Engineer: The target is an HPr family phosphocarrier protein from Eubacteriales.

Target sequence: MITRKMVVNIKEDSEGKLPVAMFVQVASRFDSKIYLELEDKKINAKSIMGMMSLPFYANEELLVSCEGADEAEAIETIEEFLQS

Starting minibinder: SEKEVKKLVKELKKAKTVQDKARIFVKRLLEAAGSLELVKEMAKGLREVASKKSRKAANEVADKIIEAGKNGEIENEGFWWKILFLLQFVLANQ

Here is the predicted structure of the unmutated complex.
């Protein structure tokens, strides 16, 4: 299991797309279990319902955990997405 | 009650991004899931924030929300994926 603290720096999409929906789709490609922790809440990164209720803001600090065979690739890809 | 509809409308108009609008609506609808009356009020608020461009989409989402409330499906992942794009369109075109 790899756990890493990350800061969200996702640019707003002027076309009105929801960045969190794309995040869930990216996270869902990995076999690893992926969780985000914010404000004492632990949310499954593969759940659209859970992730949409999270205060997924620019400059929010998240604790990200990836556990599985592809955990190293998962944690790096997620960090790159959150900094995009 | 009309108080809950007005509160939702005010919150959705105040929020700056589609992401924040979506988070607010998801939270309010999940809180309402145990009461069909409250679910209907959330659907009404969504219709009230719609512009002329998004009114048809808002009516469709509202109908799906009420149906999900009747069927106990508000907390189902599939329901949220089903309405996601229309919900996004309404919130982006208030």
């Amino acid at each position: 299991m790899i756990t890493r603290k990350m800061v969200v720096n996702i640019k707003e999409d002027s076309e009105g797309k929801l960045p969190v929906a794309m995040f869930v789709q990216v996270a869902s490609r990995f076999d690893s279990k992926i969780y985000l922790e914010l404000e004492d809440k632990k949310i499954n990164a593969k759940s659209i319902m859970g992730m949409m209720s999270l205060p997924f803001y620019a400059n929010e600090e998240l604790l990200v955990s990836c556990e599985g065979a592809d955990e190293a690739e998962a944690i790096e890809t997620i960090e790159e997405f959150l900094q995009s | 009650s009309e108080k809950e509809v007005k509160k939702l409308v005010k919150e959705l108009k105040k929020a700056k991004t589609v992401q924040d609008k979506a988070r607010i609506f998801v939270k309010r609808l999940l809180e309402a899931a145990g009461s069909l009356e409250l679910v209907k009020e959330m659907a009404k608020g969504l219709r009230e924030v719609a512009s002329k461009k998004s009114r048809k989409a808002a009516n469709e989402v509202a109908d799906k929300i009420i149906e999900a409330g009747k069927n106990g499906e508000i907390e189902n992942e599939g329901f949220w994926w089903k309405i996601l794009f229309l919900l996004q369109f309404v919130l982006a075109n208030q």

Analyst: Every structure and outcome here comes from prediction, not measurement.

Engineer: The first trial is A22L/Q88E. The binder's A22, in helix 2, rests on the target's L18, while Q88, in helix 5, lies against target G16, K17 and L18 and hydrogen-bonds to their loop's backbone. What happens?

Analyst: It ranks about level with the start, which remains the parent. L22 reaches the target's M52, while E88 loses the hydrogen bonds. Gains and losses may cancel.

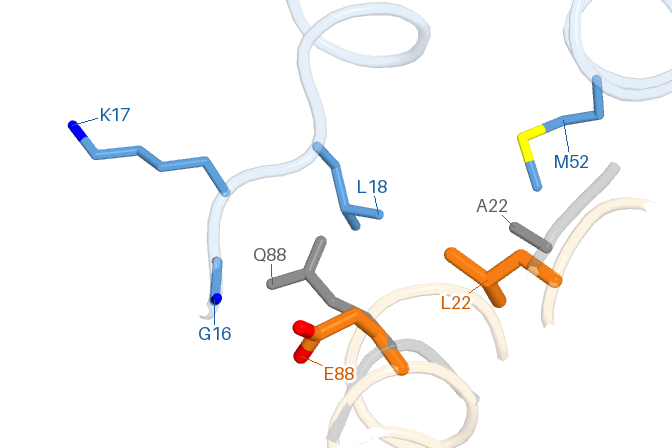
A22L/Q88E beside target G16, K17, L18 and M52, with old side chains gray, new ones orange and target residues blue. In every panel, a dashed line is a polar contact in that particular model; some don't hold up in repeat predictions, and the text doesn't count them.

Engineer: What about A22L/L86P? L86, in helix 5, has no steady target contact.

Analyst: The rank is essentially unchanged, so the parent stays. L22 meets the target's L18, as alanine did, and P86 makes no lasting contact. Proline often disrupts helices, but this pair shows no net cost.

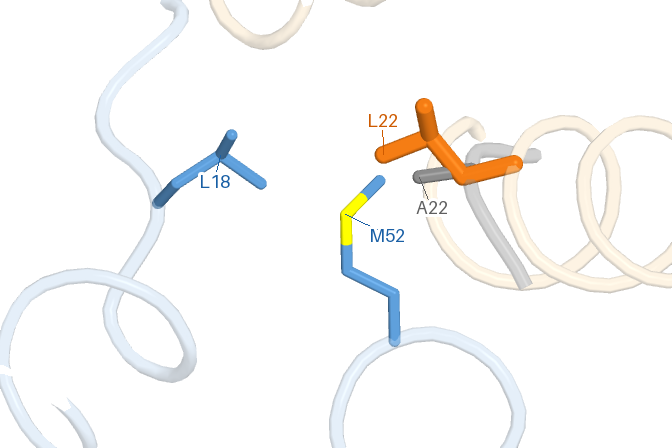
A22L with target L18 and M52.

Engineer: Next is Q19K/D20E, in helix 2. Q19 only grazes the target's L18, P19 and F56, and D20 sits against its Y57.

Analyst: That ranks lower and is dropped. K19 gains a salt bridge to target E12 and a hydrogen bond to the F56 backbone, but E20 mostly leaves Y57. An exposed salt bridge may be too little compensation.

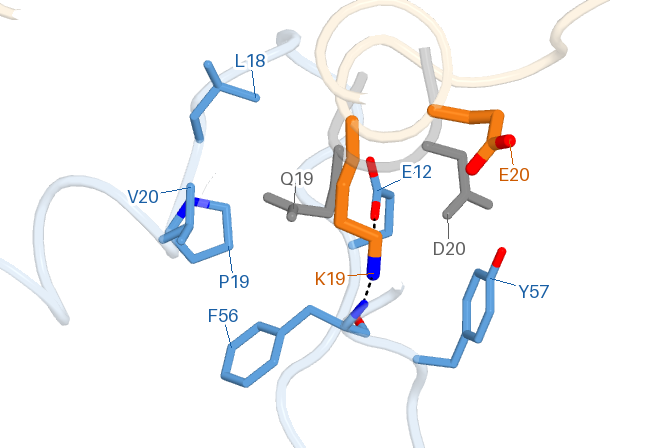
Q19K/D20E with target E12, L18, F56 and Y57.

Engineer: And Q88M alone, replacing the glutamine that hydrogen-bonds to the target's G16 and L18 backbone?

Analyst: There is little difference, and the parent stands. Methionine cannot make those bonds and touches only target L18, so they seem dispensable here.

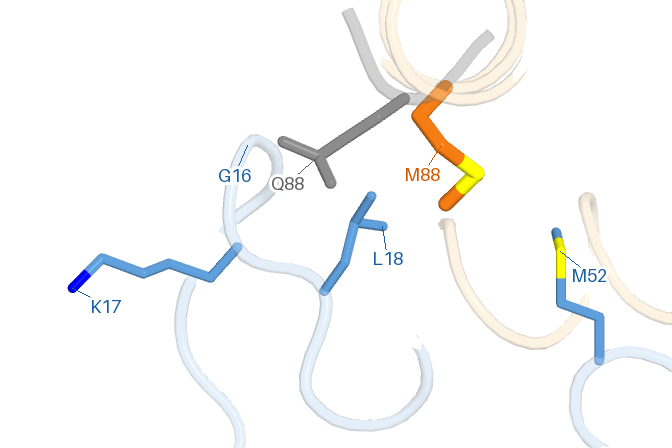
Q88M with target G16, K17, L18 and M52.

Engineer: How does L84F/Q88E fare? L84, in helix 5, touches the target's M52, and Q88 lies along the G16 to L18 loop.

Analyst: It ranks higher and becomes the parent. F84 spans target L18, V20, A21, I48 and M52, while E88 contacts K17 and L18 and hydrogen-bonds to the L18 backbone. The ring plausibly fills a hydrophobic patch that leucine only partly covered, though this trial cannot separate the two mutations.

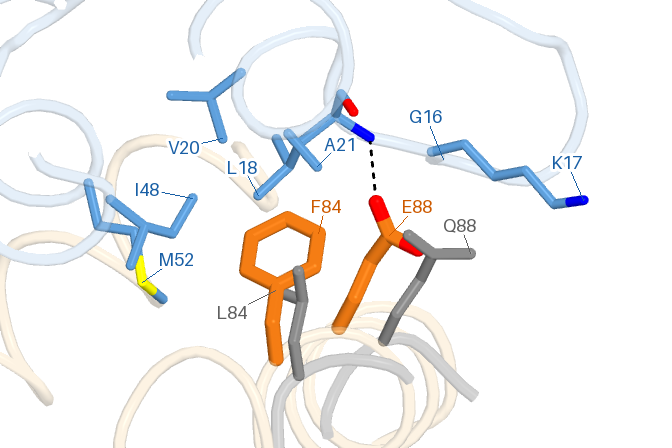
L84F/Q88E with target K17, L18, V20, A21, I48 and M52.

Engineer: From that parent, take R23A/E88S. R23, in helix 2, lies against the target's S53 and P55, and E88 against its K17 and L18.

Analyst: The pair ranks lower and is not kept. A23 still touches both residues and makes a backbone hydrogen bond to target M52, but S88 loses K17 and the bond to L18. Shortening either side chain could be responsible.

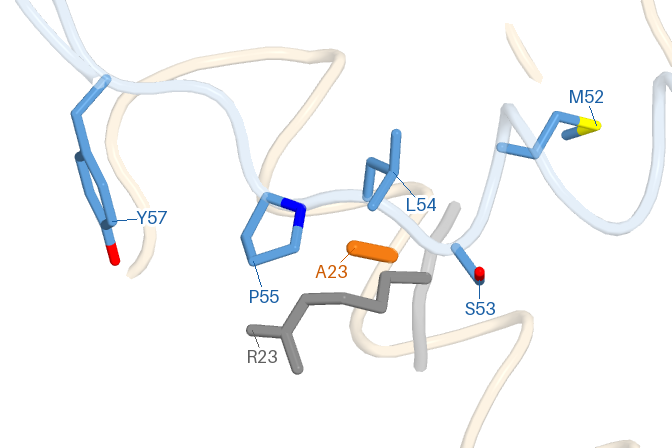
R23A with target M52, S53 and P55.

Engineer: What of A22L by itself? In this parent, A22 only brushes the target's L18 and M52.

Analyst: Now it ranks higher and is carried forward. L22 itself hardly reaches target M52, but the binder's Q19 gains contact with L18 and a hydrogen bond to the M51 backbone, while F84 loses L18 and V20. The benefit may come from reseating the binder. Its earlier pairings on the starting design brought no gain, so context seems to matter.

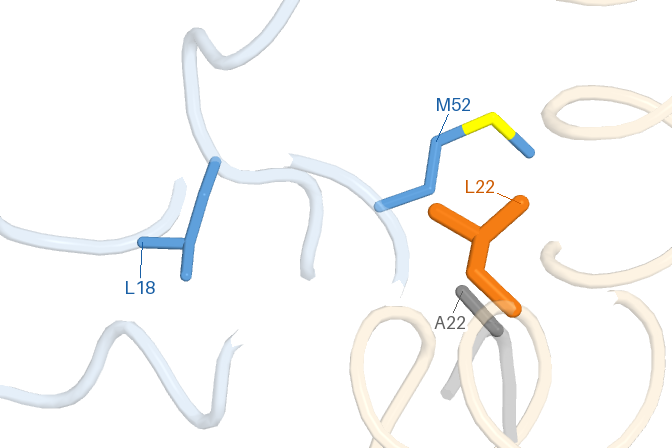
A22L with target L18 and M52.

Engineer: Then comes Q19S/D20V. Q19 now touches the target's L18 and Y57 and hydrogen-bonds to the backbone of M51, M52 and L54. D20 hydrogen-bonds to Y57.

Analyst: This ranks below the parent, which stays. S19 keeps only target L18, and V20 scarcely meets Y57. Serine is probably too short to reach that backbone, and valine's side chain cannot hydrogen-bond.

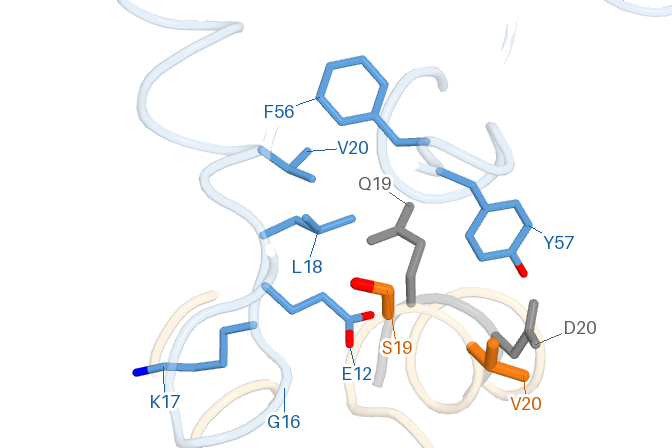
Q19S/D20V with target L18, F56 and Y57.

Engineer: What does L87M do? L87, in helix 5, makes only glancing contact with the target's M52.

Analyst: It ranks far lower and is discarded. M87 has no steady target contact, and the binder's Q19 loses its bonds to the M51 and M52 backbone. Leucine may support the binder's own packing, but its contacts do not explain so large a drop.

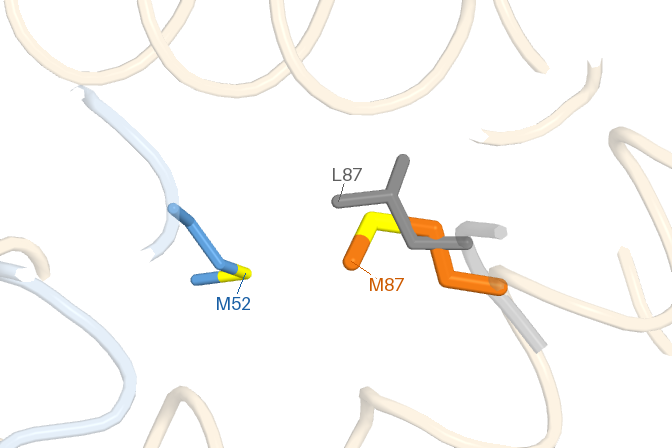
L87M with target M52.

Engineer: Consider R23A/E88Q. R23 currently rests on the target's S53, and E88 on its K17.

Analyst: The design falls far below the parent and is set aside. Both contacts survive, and Q88 adds a hydrogen bond to the target's L18 backbone. However, the binder's Q19 loses its bond to M51, and A92 leaves K17. Removing arginine's reach or the negative charge near K17 might contribute.

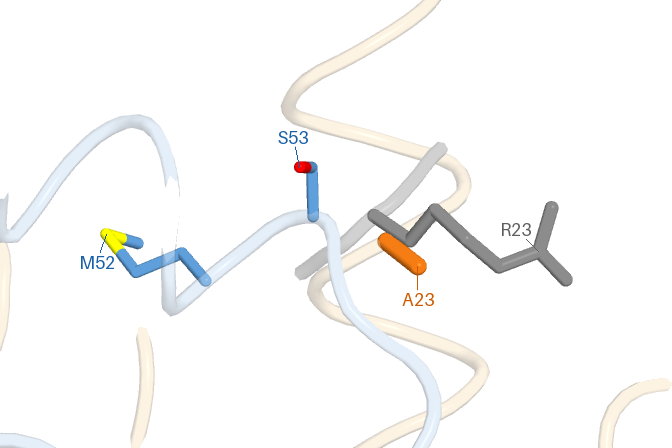
R23A with target M52 and S53.

Engineer: How about W81L? W81, in helix 5, covers the target's A21, V24, Q25 and I48.

Analyst: That ranks far lower, and the parent is retained. The prediction no longer places the binder with confidence, so new contacts cannot be described. Tryptophan's broad ring probably anchors a surface too wide for leucine.

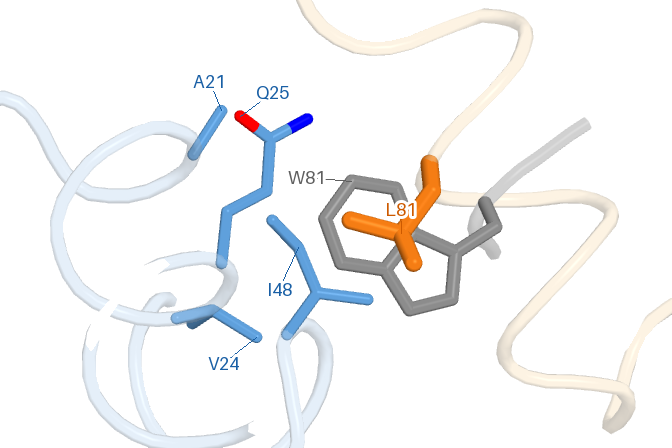
W81L with target A21, V24, Q25 and I48.

Engineer: Next, R23K/E88A changes the residues against the target's S53 and K17 again.

Analyst: It lands much lower and is not adopted. K23 only skims target M52, S53, P55 and Y57, while A88 trades K17 for L18. Positive charge alone may not replace arginine's flat guanidinium group, though E88A clouds that reading.

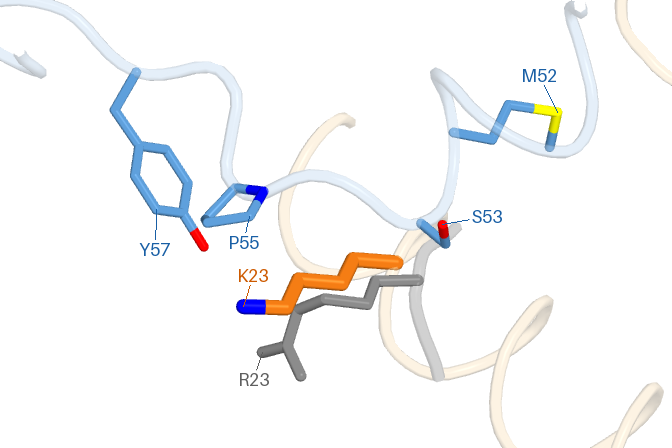
R23K with target M52, S53, P55 and Y57.

Engineer: And R23E alone, reversing the charge beside the target's S53?

Analyst: It ranks far lower, leaving the parent in place. E23 forms a salt bridge with target K41 and touches P55, but the binder's V18 leaves G16, and Q19 loses its bonds to M51 and M52. With the alanine and lysine trials, this suggests arginine helps hold helix 2 in position.

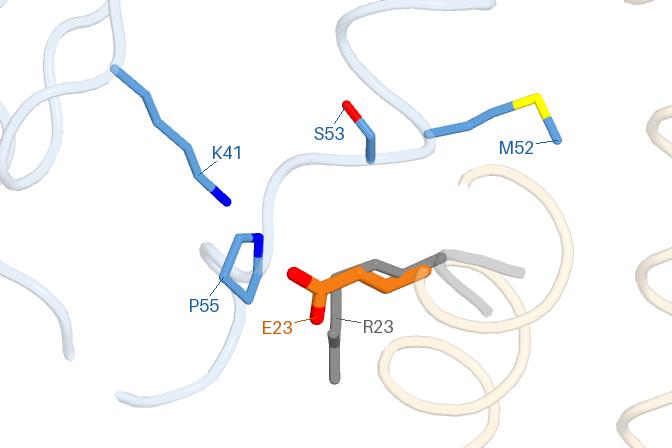
R23E with target K41, S53 and P55.

Engineer: What about W80F/F85W, in helix 5? W80 lies on the target's M49 and M52, and F85 on its A21.

Analyst: The rank is far lower, so neither is kept. F80 retains only target M49, and W85 finds no steady contact. The smaller ring may underfill the methionine surface, or the larger one may fit poorly beside A21.

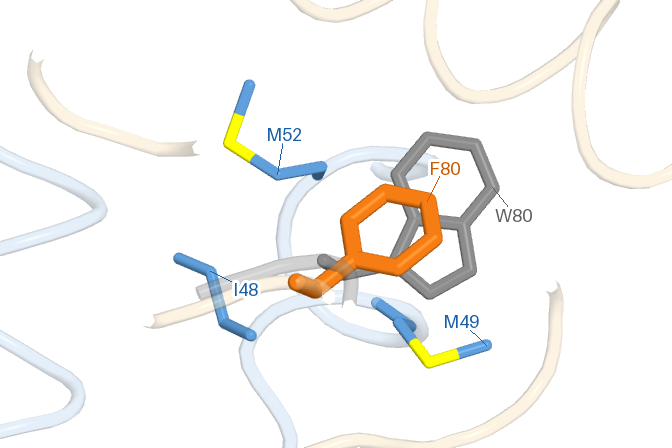
W80F with target I48, M49 and M52.

Engineer: Now Q19E/F85Y. Q19 hydrogen-bonds to the target's M51, M52 and L54 backbone, and F85 touches its A21.

Analyst: This ranks well below the parent, a large drop, and is left behind. E19 just grazes target L18 and V20, as Y85 does A21 and Q25. Charged glutamate cannot donate hydrogen bonds to backbone carbonyls as glutamine can, a likely cost, though tyrosine's hydroxyl may also interfere.

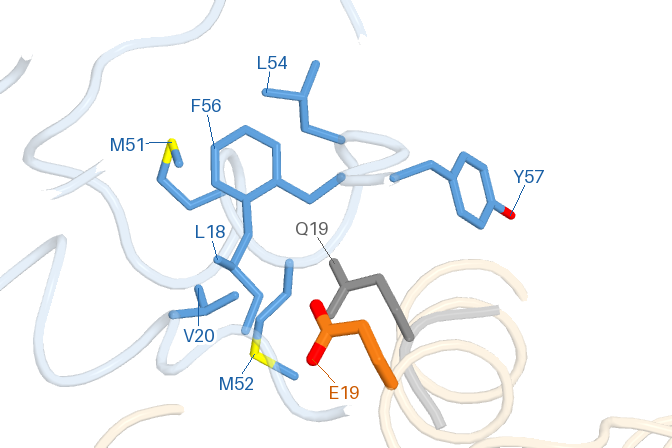
Q19E with target L18, V20, M51, M52 and L54.

Engineer: How does W80F/F84W do? W80 contacts the target's M49 and M52, and F84 its A21, I48 and M52.

Analyst: It ranks far lower, with no reliable placement of the binder, and the parent stays. Swapping the rings preserves total bulk, but each site probably needs its own shape.

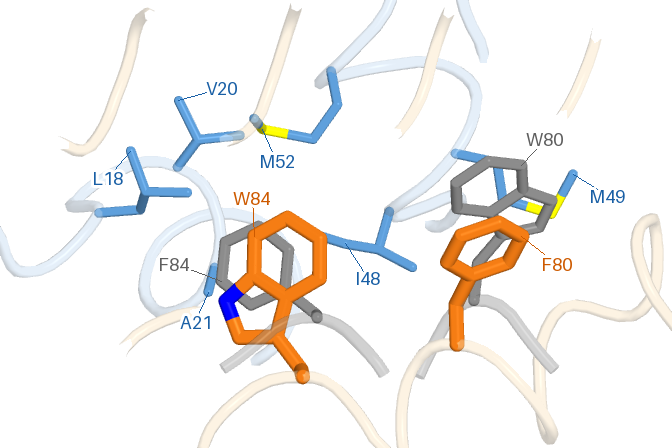
W80F/F84W with target A21, I48, M49 and M52.

Engineer: And V26L/L86P? V26, in helix 2, touches the target's M52, while L86 still has no steady contact.

Analyst: It ranks higher and becomes the parent. L26 reaches target M49, M52 and S53, the binder's L22 settles onto M52, and Q19 gains F56. P86 makes no stable contact. Fuller packing around the methionines is the likelier explanation, but an effect of proline on helix 5 cannot be excluded.

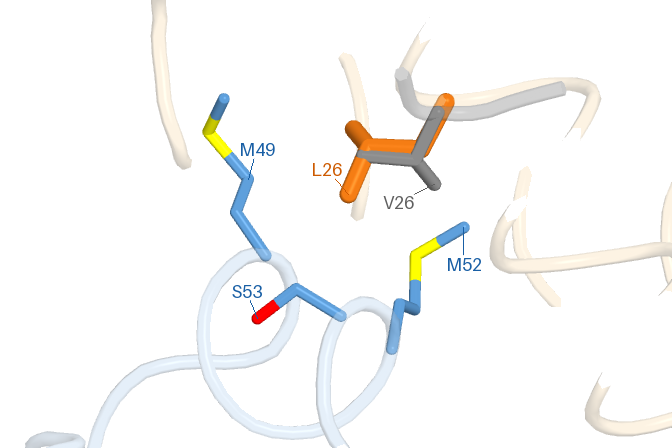
V26L with target M49, M52 and S53.

Engineer: Which design is best overall?

Analyst: That last one, A22L/V26L/L84F/L86P/Q88E. It ranks far higher than the start, with a confidently predicted interface.

Final sequence: SEKEVKKLVKELKKAKTVQDKLRIFLKRLLEAAGSLELVKEMAKGLREVASKKSRKAANEVADKIIEAGKNGEIENEGFWWKIFFPLEFVLANQ

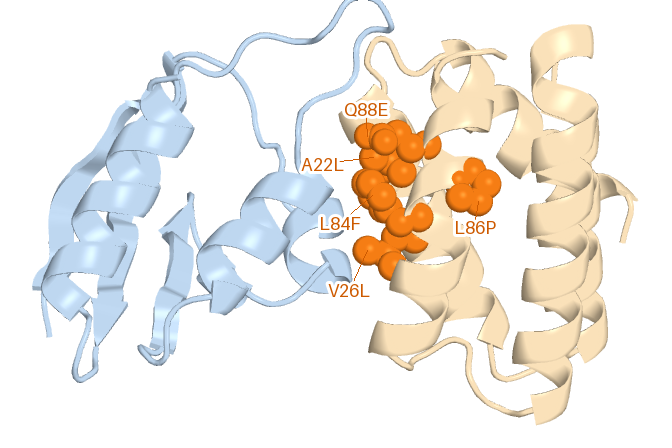
The final complex, with the target pale blue, the binder pale orange and side chains that differ from the start as orange spheres.

Engineer: What does this target want from a binder?

Analyst: The predictions favor close hydrophobic packing on the target's I48, M49 and M52 and the neighboring V20, A21 and V24. Helix 2 supplies L22, L26 and L30 around the methionines. Helix 5 supplies W80 on M49 and M52, W81 across A21, V24, Q25 and I48, F84 between those surfaces, and F85 on A21.

Around that core, they favor specific polar groups on the binder: Q19 bonding to the target's M51, M52 and L54 backbone, D20 to Y57, and R23 lying on S53 and P55 while also bonding to Y57. The binder's E77 hydrogen-bonds to target S47 and the I48 backbone, though no trial varies it. Position 88 tolerates changes in the starting design, but later replacements of E88 all accompany R23 mutations, so its own importance is unclear.

They disfavor replacing the binder's W81 with leucine, L87 with methionine or R23 with glutamate. Paired mutations also argue against reshuffling the aromatic rings or giving up Q19. A new salt bridge is no guarantee of improvement, since the designs that reach the target's E12 or K41 that way both rank lower.